The target is an HTH MarR-type domain-containing protein from Sphingomonas, or possibly one domain of it: MFVEPRWDMLLDLYVARLKELKISVSSLCVAANIPTTTALRHIAELVQHGEIKRTPDPTDQRRAFLDLSDHTFARMNDWIDHCL

The starting design is a helical minibinder of 94 residues: SKAAEAAIFAQVRRLVKETAAHGLYIIKKLGKGKEKEIEKKLEKLYKAYEKRFKKVLKEAEKLGPEVGKKAEKLWKDLMDDLKKDLKEEIKALQ

The two are predicted to dock like this:
């Protein structure tokens, strides 16, 4: 049985976007409940494919924030509109 | 096995996250002044995801009754927390 952690990450980012909360890379890795190196690899792939955006924290170089790309956010809104 | 059990709990968590996404979308879309309509739509949402959870619960019970009980406890605890969170979001509209 296979778990899809990328969808879980997108859901976490979607909820945060609706709440107008910023999520750090470290916070998303903790929430993923998988090994950190695996979570970082999935995040890198999502950034590379344009699904999410990574923005360095200008006040703390050790931190970066993640957000859905506008394209992915729009697709997730479409998913919700047709899911029920 | 441990891998199969972990996959069950991951599915339960995913369903709760999907419920949260839908619930927040309903709240933000309808907004202030629609709180009763929001609550009715949330009740339908909870029932729809409960039905999806019941399918996951059947799979958990194939692994053993103890896995089923753990899955059911996880679902209930997470959904109770979510329902509290969504009530606070509705309250914040006012």
């Amino acid at each position: 049985m296979f778990v899809e952690p990328r969808w879980d990450m997108l859901l976490d980012l979607y909820v945060a976007r609706l709440k107008e909360l910023k999520i750090s890379v470290s916070s998303l890795c903790v929430a993923a409940n998988i090994p950190t190196t695996t979570a970082l690899r999935h995040i890198a792939e999502l950034v590379q494919h344009g699904e999410i955006k990574r923005t360095p924290d200008p006040t703390d170089q050790r931190r970066a924030f993640l957000d859905l790309s506008d394209h992915t956010f729009a697709r997730m809104n479409d998913w919700i509109d047709h899911c029920l | 096995s441990k891998a199969a059990e972990a996959a069950i709990f991951a599915q339960v968590r995913r369903l709760v996250k999907e419920t949260a996404a839908h619930g927040l979308y309903i709240i933000k879309k309808l907004g202030k002044g629609k709180e009763k309509e929001i609550e009715k739509k949330l009740e339908k949402l909870y029932k729809a995801y409960e039905k999806r959870f019941k399918k996951v619960l059947k799979e958990a019970e194939k692994l053993g009754p103890e896995v089923g009980k753990k899955a059911e406890k996880l679902w209930k605890d997470l959904m109770d927390d979510l329902k509290k969170d969504l009530k606070e979001e509705i309250k914040a509209l006012q």

The site is mostly helical. One stretch of the target, from Trp7 to Lys19, mixes greasy side chains with charged ones, while another near the C-terminus offers Trp79, Ile80, Cys83 and Leu84. The binder lays its first helix across both. All structures and binding effects here are computed, so treat them as plausible estimates rather than measurements. Each variant is built on and compared with the best design so far, called the parent.

## Variant 1: positions 18 and 22

Mutating Glu18 to Leu and His22 to Trp is predicted to weaken binding sharply. In the binder's first helix, Glu18 hydrogen-bonds to target Trp7 and rests against Leu11 and Trp79. Leucine cannot form that bond and keeps only Leu11. The bulkier Trp22 still meets target Ile80, Cys83 and Leu84, but also loses Trp79. Either mutation could be responsible.

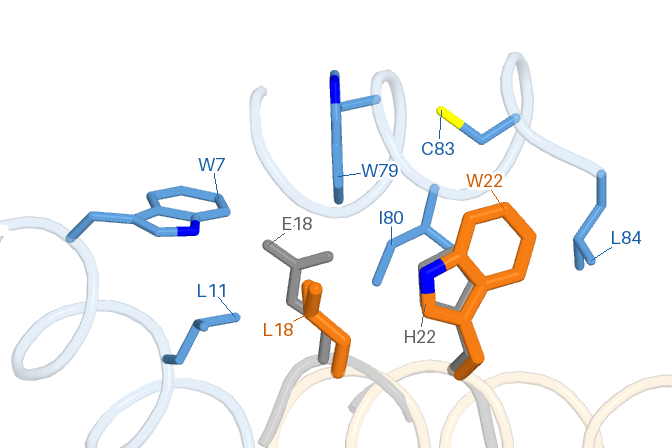
Glu18 to Leu and His22 to Trp near target Trp7 and Trp79, with old side chains in gray, new ones in orange and target residues in blue. Dashes in these pictures mark polar contacts in a single prediction; the discussion ignores those that don't recur across predictions.

## Variant 2: positions 14 and 45

Arg14 to Trp, together with Leu45 to Phe, makes predicted binding much weaker. Arg14 lies against target Trp7, and tryptophan extends this to Val3 and Leu11. In the second helix, Phe45 touches target Leu84 just as leucine does. Meanwhile, binder Glu18 loses its hydrogen bond to target Trp7, so the added bulk may come at a polar neighbor's expense.

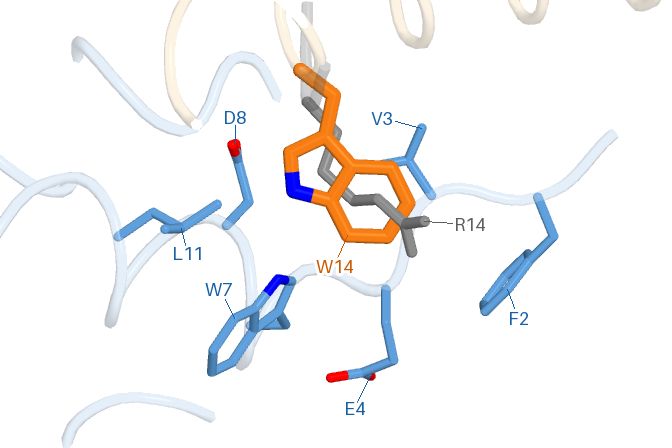
Arg14 to Trp beside target Val3, Trp7 and Leu11.

## Variant 3: position 17

Lys17 to Phe is predicted to weaken binding greatly. Lysine does two jobs here: its carbon chain lies against target Leu11, and its charged tip forms a salt bridge with target Asp12. Phenylalanine does only the first, suggesting that this acidic part of the target needs a positive partner.

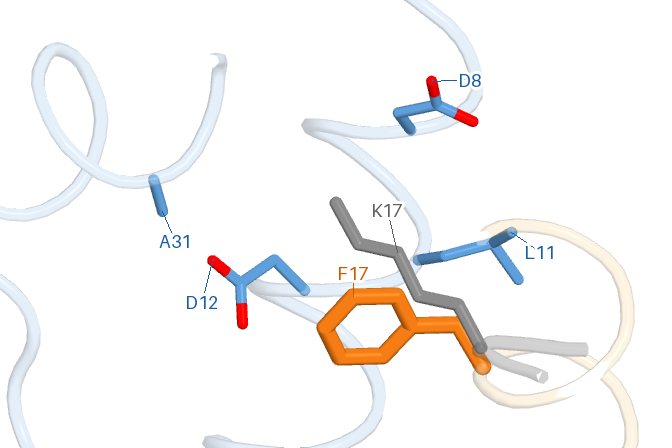
Lys17 to Phe near target Asp8, Leu11 and Asp12.

## Variant 4: position 14

With Arg14 changed to Gln, predicted binding stays about the same. Glutamine keeps the contact with target Trp7, and binder Lys17 gains a salt bridge to target Asp8. A positive charge at 14 appears dispensable, but with no clear gain the parent keeps arginine.

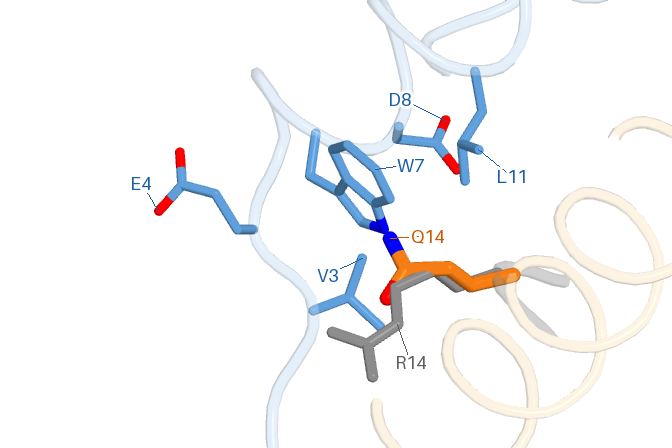
Arg14 to Gln next to target Trp7 and Asp8.

## Variant 5: positions 18 and 89

Glu18 to Asp and Glu89 to Pro are together predicted to weaken binding severely. The complex cannot be modelled reliably, so the new contacts are unknown. Aspartate is a carbon shorter and may not reach target Trp7. Glu89 only grazes target Lys19, but a proline there could disrupt the binder's third helix.

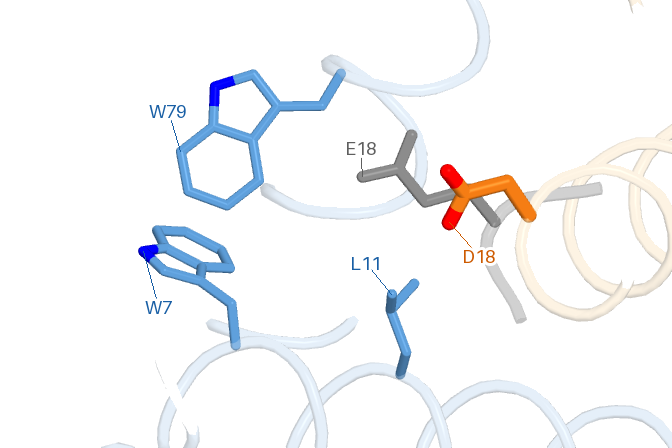
Glu18 to Asp with target Trp7, Leu11 and Trp79.

## Variant 6: positions 10 and 21

Changing Ala10 to Val and Ala21 to Gly brings a large drop in predicted binding, and the binder's placement becomes uncertain. In the parent, these alanines touch target Val3 and Tyr14, respectively. Glycine removes the methyl group that meets the tyrosine, and both replacements suit a helix less well than alanine, which may account for the loss.

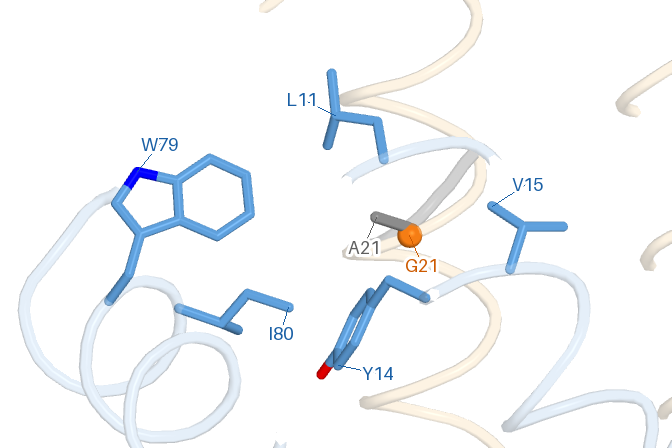
Ala21 to Gly near target Leu11, Tyr14 and Val15.

## Variant 7: position 57

Leu57 to Phe is predicted to strengthen binding. Neither side chain at this spot in the second helix makes lasting contact with the target, so the interface offers no explanation. The larger ring might fill out the binder's own core. This variant becomes the parent.

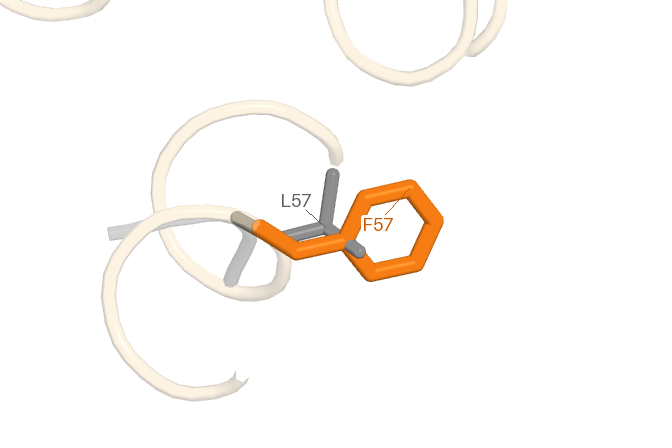
Leu57 to Phe, with no target residue close enough to be drawn.

## Variant 8: positions 20 and 24

Ala20 to His and Leu24 to Glu together strengthen predicted binding. Histidine settles against target Val15, which alanine only brushes. Glutamate retains leucine's contacts with target Val15, Leu18 and Lys19 and adds a salt bridge to that lysine, a natural fit for a greasy patch edged by positive charge. Binder Lys28 also pairs with target Glu20. The credit cannot be divided, and both mutations carry forward.

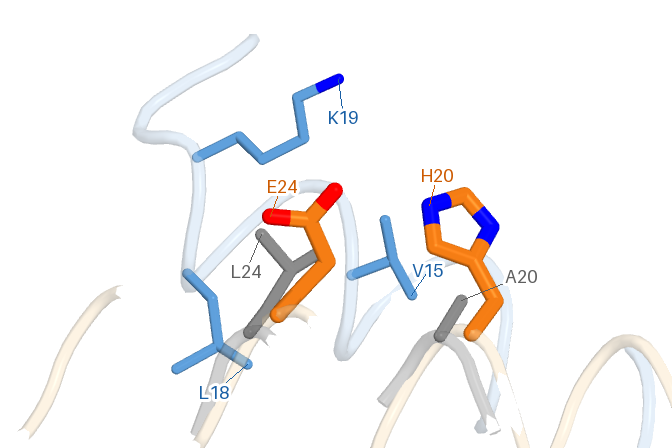
Ala20 to His and Leu24 to Glu alongside target Val15, Leu18 and Lys19.

## Variant 9: positions 14 and 21

Replacing both Arg14 and Ala21 with Asp is predicted to weaken binding drastically. The binder docks differently, with position 14 leaving target Trp7 and position 21 trading target Tyr14 for a glancing contact with Asn33. Both mutations put a short acid against an aromatic surface, which plausibly disfavors the original arrangement.

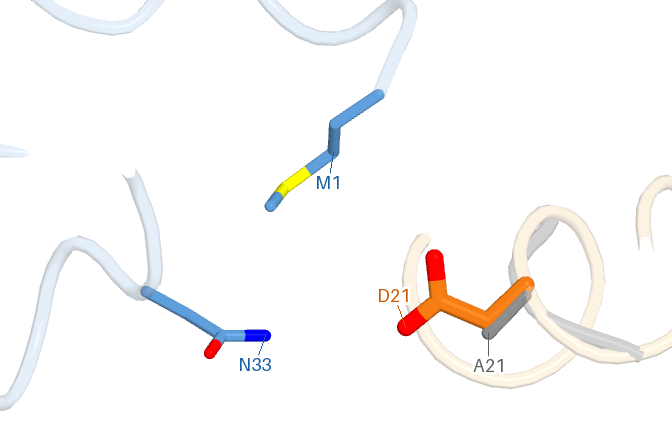
Ala21 to Asp near target Met1 and Asn33, with the old binder laid onto the new pose.

## Variant 10: positions 14 and 17

Predicted binding falls steeply when Arg14 becomes Phe and Lys17 becomes Asp. No dependable pose emerges. The parent's Lys17 sits against target Asp8 and bridges to Asp12, so an acid there would probably be repelled. Phe14, replacing the arginine on target Trp7, may contribute too.

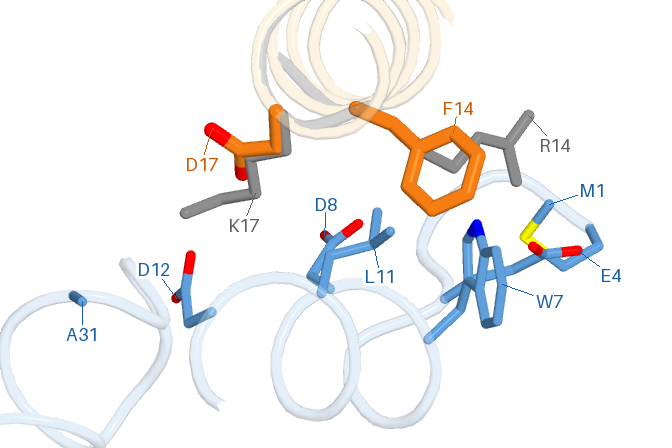
Arg14 to Phe and Lys17 to Asp near target Trp7, Asp8 and Asp12, with the variant laid onto the earlier design's pose.

## Variant 11: position 14

Arg14 to Lys is predicted to weaken binding. Lysine keeps both the charge and the contact with target Trp7, while binder Glu24 slips off target Leu18 and contacts appear at target Met1. These shifts do not clearly explain the result. Perhaps the flat ends of arginine and glutamine suit the tryptophan ring better than lysine's amine.

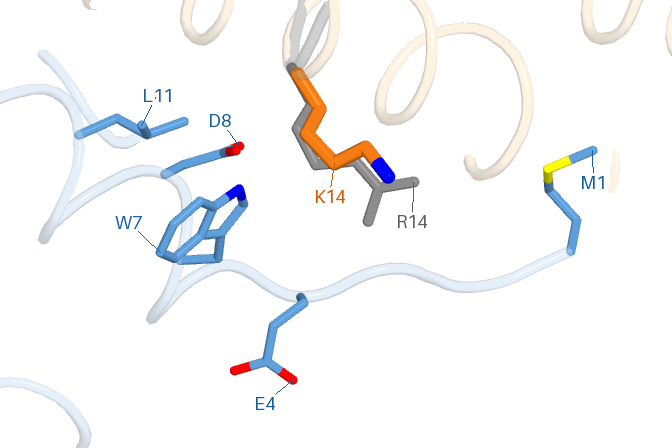
Arg14 to Lys beside target Met1, Trp7 and Asp8.

## Variant 12: position 24

Switching Glu24 to Lys is predicted to weaken binding considerably. The salt bridge with target Lys19 gives way to two positive charges close together, and the contacts with target Val15 and Leu18 disappear. Repulsion is the likely cause.

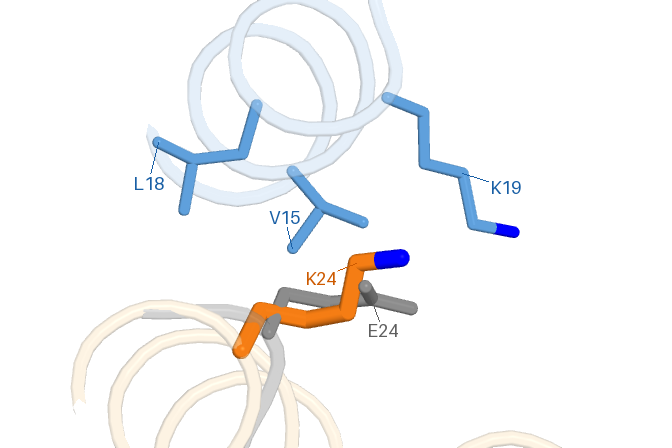
Glu24 to Lys with target Val15, Leu18 and Lys19.

## Variant 13: position 24

Glu24 to Phe leaves predicted binding far weaker. The ring touches target Val15 and Lys19 but cannot form a salt bridge, and binder Lys28 loses its pairing with target Glu20. Binder Asp85 pairs with target Lys19 instead, apparently without making up the difference. Even with no repulsion, giving up the acid at 24 looks costly.

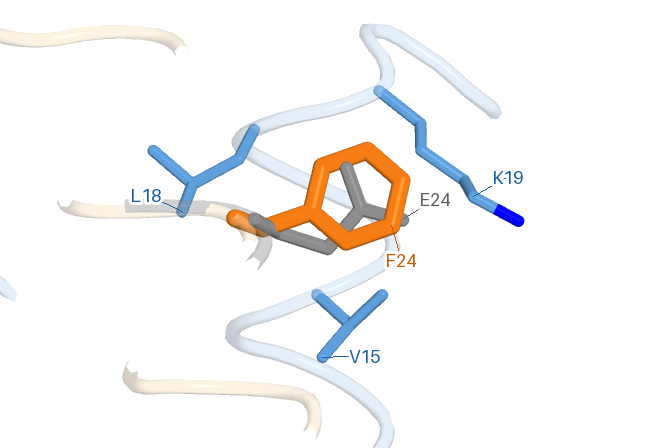
Glu24 to Phe by target Val15, Leu18 and Lys19.

## Variant 14: positions 20 and 22

His20 to Lys plus His22 to Ile is predicted to weaken binding substantially. Lys20 loses hold of target Val15, and Ile22 keeps only Ile80 from histidine's patch of target Trp79, Ile80, Cys83 and Leu84. The binder shifts, pulling its Lys17 off target Leu11 and Asp12. This variant alone cannot say which mutation drives the movement.

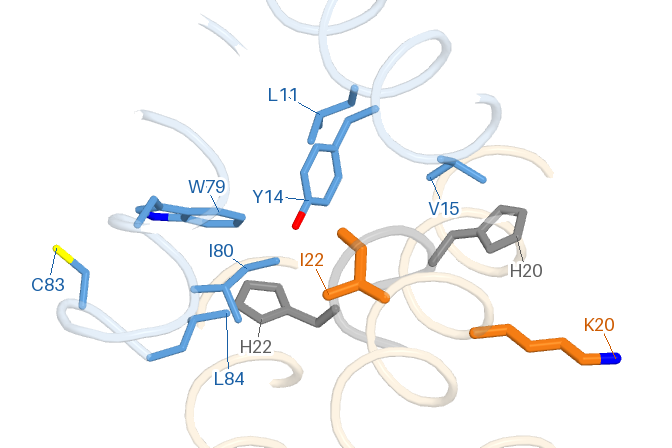
His20 to Lys and His22 to Ile near target Val15, Trp79 and Ile80.

## Variant 15: position 7

Ala7 to Tyr has essentially no effect on predicted binding. Alanine makes no consistent target contact, whereas tyrosine reaches target Phe2. That residue lies in the N-terminal loop, which may be too mobile to reward the extra contact. The parent stays as it is.

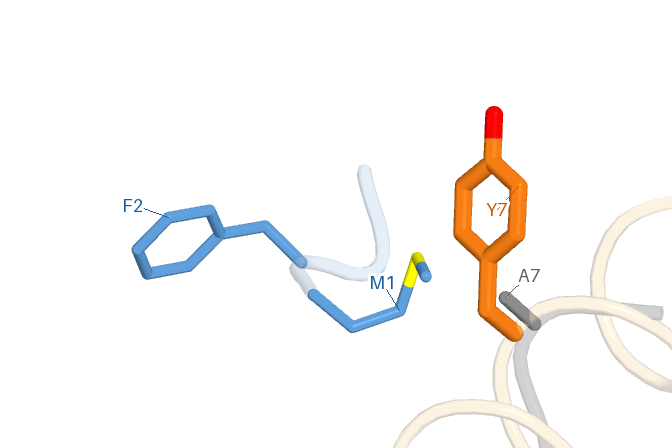
Ala7 to Tyr next to target Met1 and Phe2.

## Variant 16: position 17

Lys17 to Arg is predicted to leave binding about unchanged. Arginine preserves lysine's contacts, including the salt bridge to target Asp12, and adds a bridge to Asp8 and a hydrogen bond to the target backbone at Ala31. A long, positive side chain seems to be enough here, and lysine remains in the parent.

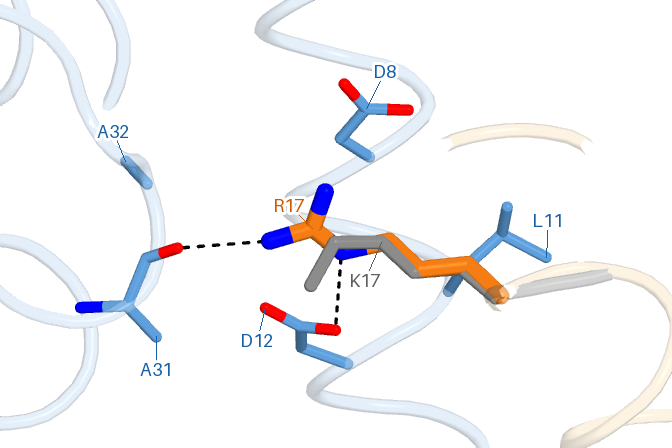
Lys17 to Arg among target Asp8, Leu11, Asp12 and Ala31.

## Variant 17: positions 22 and 48

His22 to Ile, paired with Ala48 to Lys, is predicted to strengthen binding. This time isoleucine meets target Trp79, Ile80, Cys83 and Leu84, a nonpolar cluster that suits its chemistry. In the second helix, Ala48 only skims target Leu84, while lysine hydrogen-bonds to the target backbone at Cys83 as binder Arg52 lets go of it.

Both mutations enter the parent, and neither can claim the gain alone. Ile22's different showing in variant 14 suggests that Lys20 was the trouble there, or that isoleucine needs Lys48.

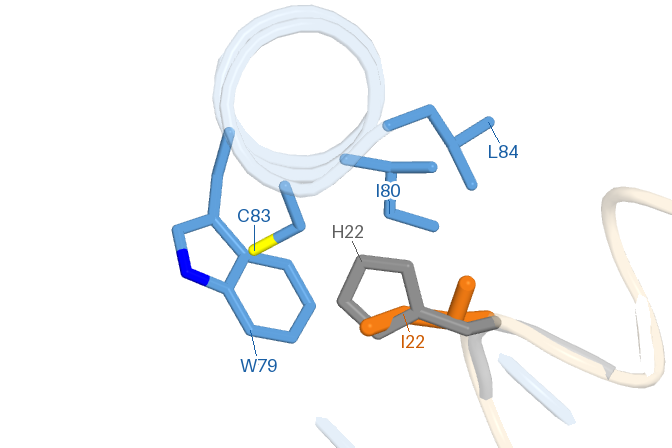
His22 to Ile against target Trp79, Ile80, Cys83 and Leu84.

## Variant 18: positions 24 and 48

Combining Glu24 to Lys with Lys48 to Gln sharply weakens predicted binding. Lys24 still touches target Val15 and Lys19, but the salt bridge is gone, and the shorter Gln48 loses the bond to target Cys83. The charge reversal was already costly in variant 12, so glutamine's share is unclear.

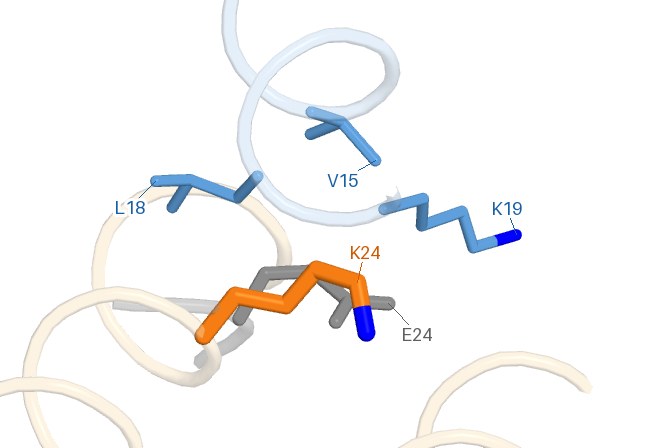
Glu24 to Lys facing target Val15, Leu18 and Lys19.

## Variant 19: positions 22 and 25

Ile22 to Val and Tyr25 to Ile are predicted to weaken binding heavily, leaving no trustworthy model of the complex. The parent's Tyr25 covers target Ile80 and Leu84 and hydrogen-bonds to Asp81, a bond isoleucine cannot make. Valine also offers the nonpolar cluster less surface than Ile22 does. Shrinking both residues probably loosens this end of the interface.

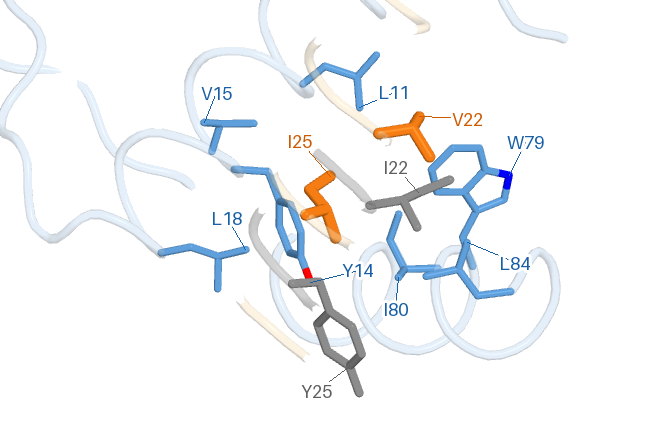
Ile22 to Val and Tyr25 to Ile near target Trp79, Ile80 and Leu84.

## What this target wants

The best design is variant 17, which carries Ala20 to His, His22 to Ile, Leu24 to Glu, Ala48 to Lys and Leu57 to Phe. It is modelled with a confident interface and predicted to bind much more strongly than the starting design.

Its sequence is: SKAAEAAIFAQVRRLVKETHAIGEYIIKKLGKGKEKEIEKKLEKLYKKYEKRFKKVFKEAEKLGPEVGKKAEKLWKDLMDDLKKDLKEEIKALQ

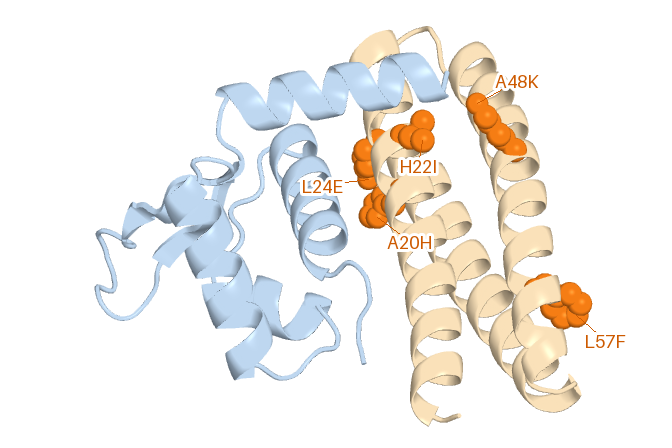
The whole final complex, with the target in pale blue, the binder in pale orange and side chains that differ from the start as orange spheres.

The predictions favor a first helix that covers the target's greasy surface while matching the charges beside it. The clearest preferences are for lysine or arginine at binder position 17, facing target Asp8 and Asp12, and glutamate at 24, facing target Lys19. At 14, arginine or glutamine suits target Trp7 better than lysine does.

Other preferences rest on paired mutations and are less certain. The favored binder has Glu18 hydrogen-bonding to target Trp7, His20 on target Val15 and a small Ala21 against target Tyr14. Its Ile22 and Tyr25 cover the nonpolar patch around target Ile80 and Leu84, with the tyrosine bonding to Asp81, while its Lys48 reaches the target backbone at Cys83. Away from the interface, Phe57 is favored on its own.

The predictions argue against replacing the charged residues at 17 or 24 with aromatic rings, placing like charges face to face, or shortening the side chains at 18, or at 22 and 25 together. Extra contact with the target's N-terminal loop brings no predicted benefit in these variants.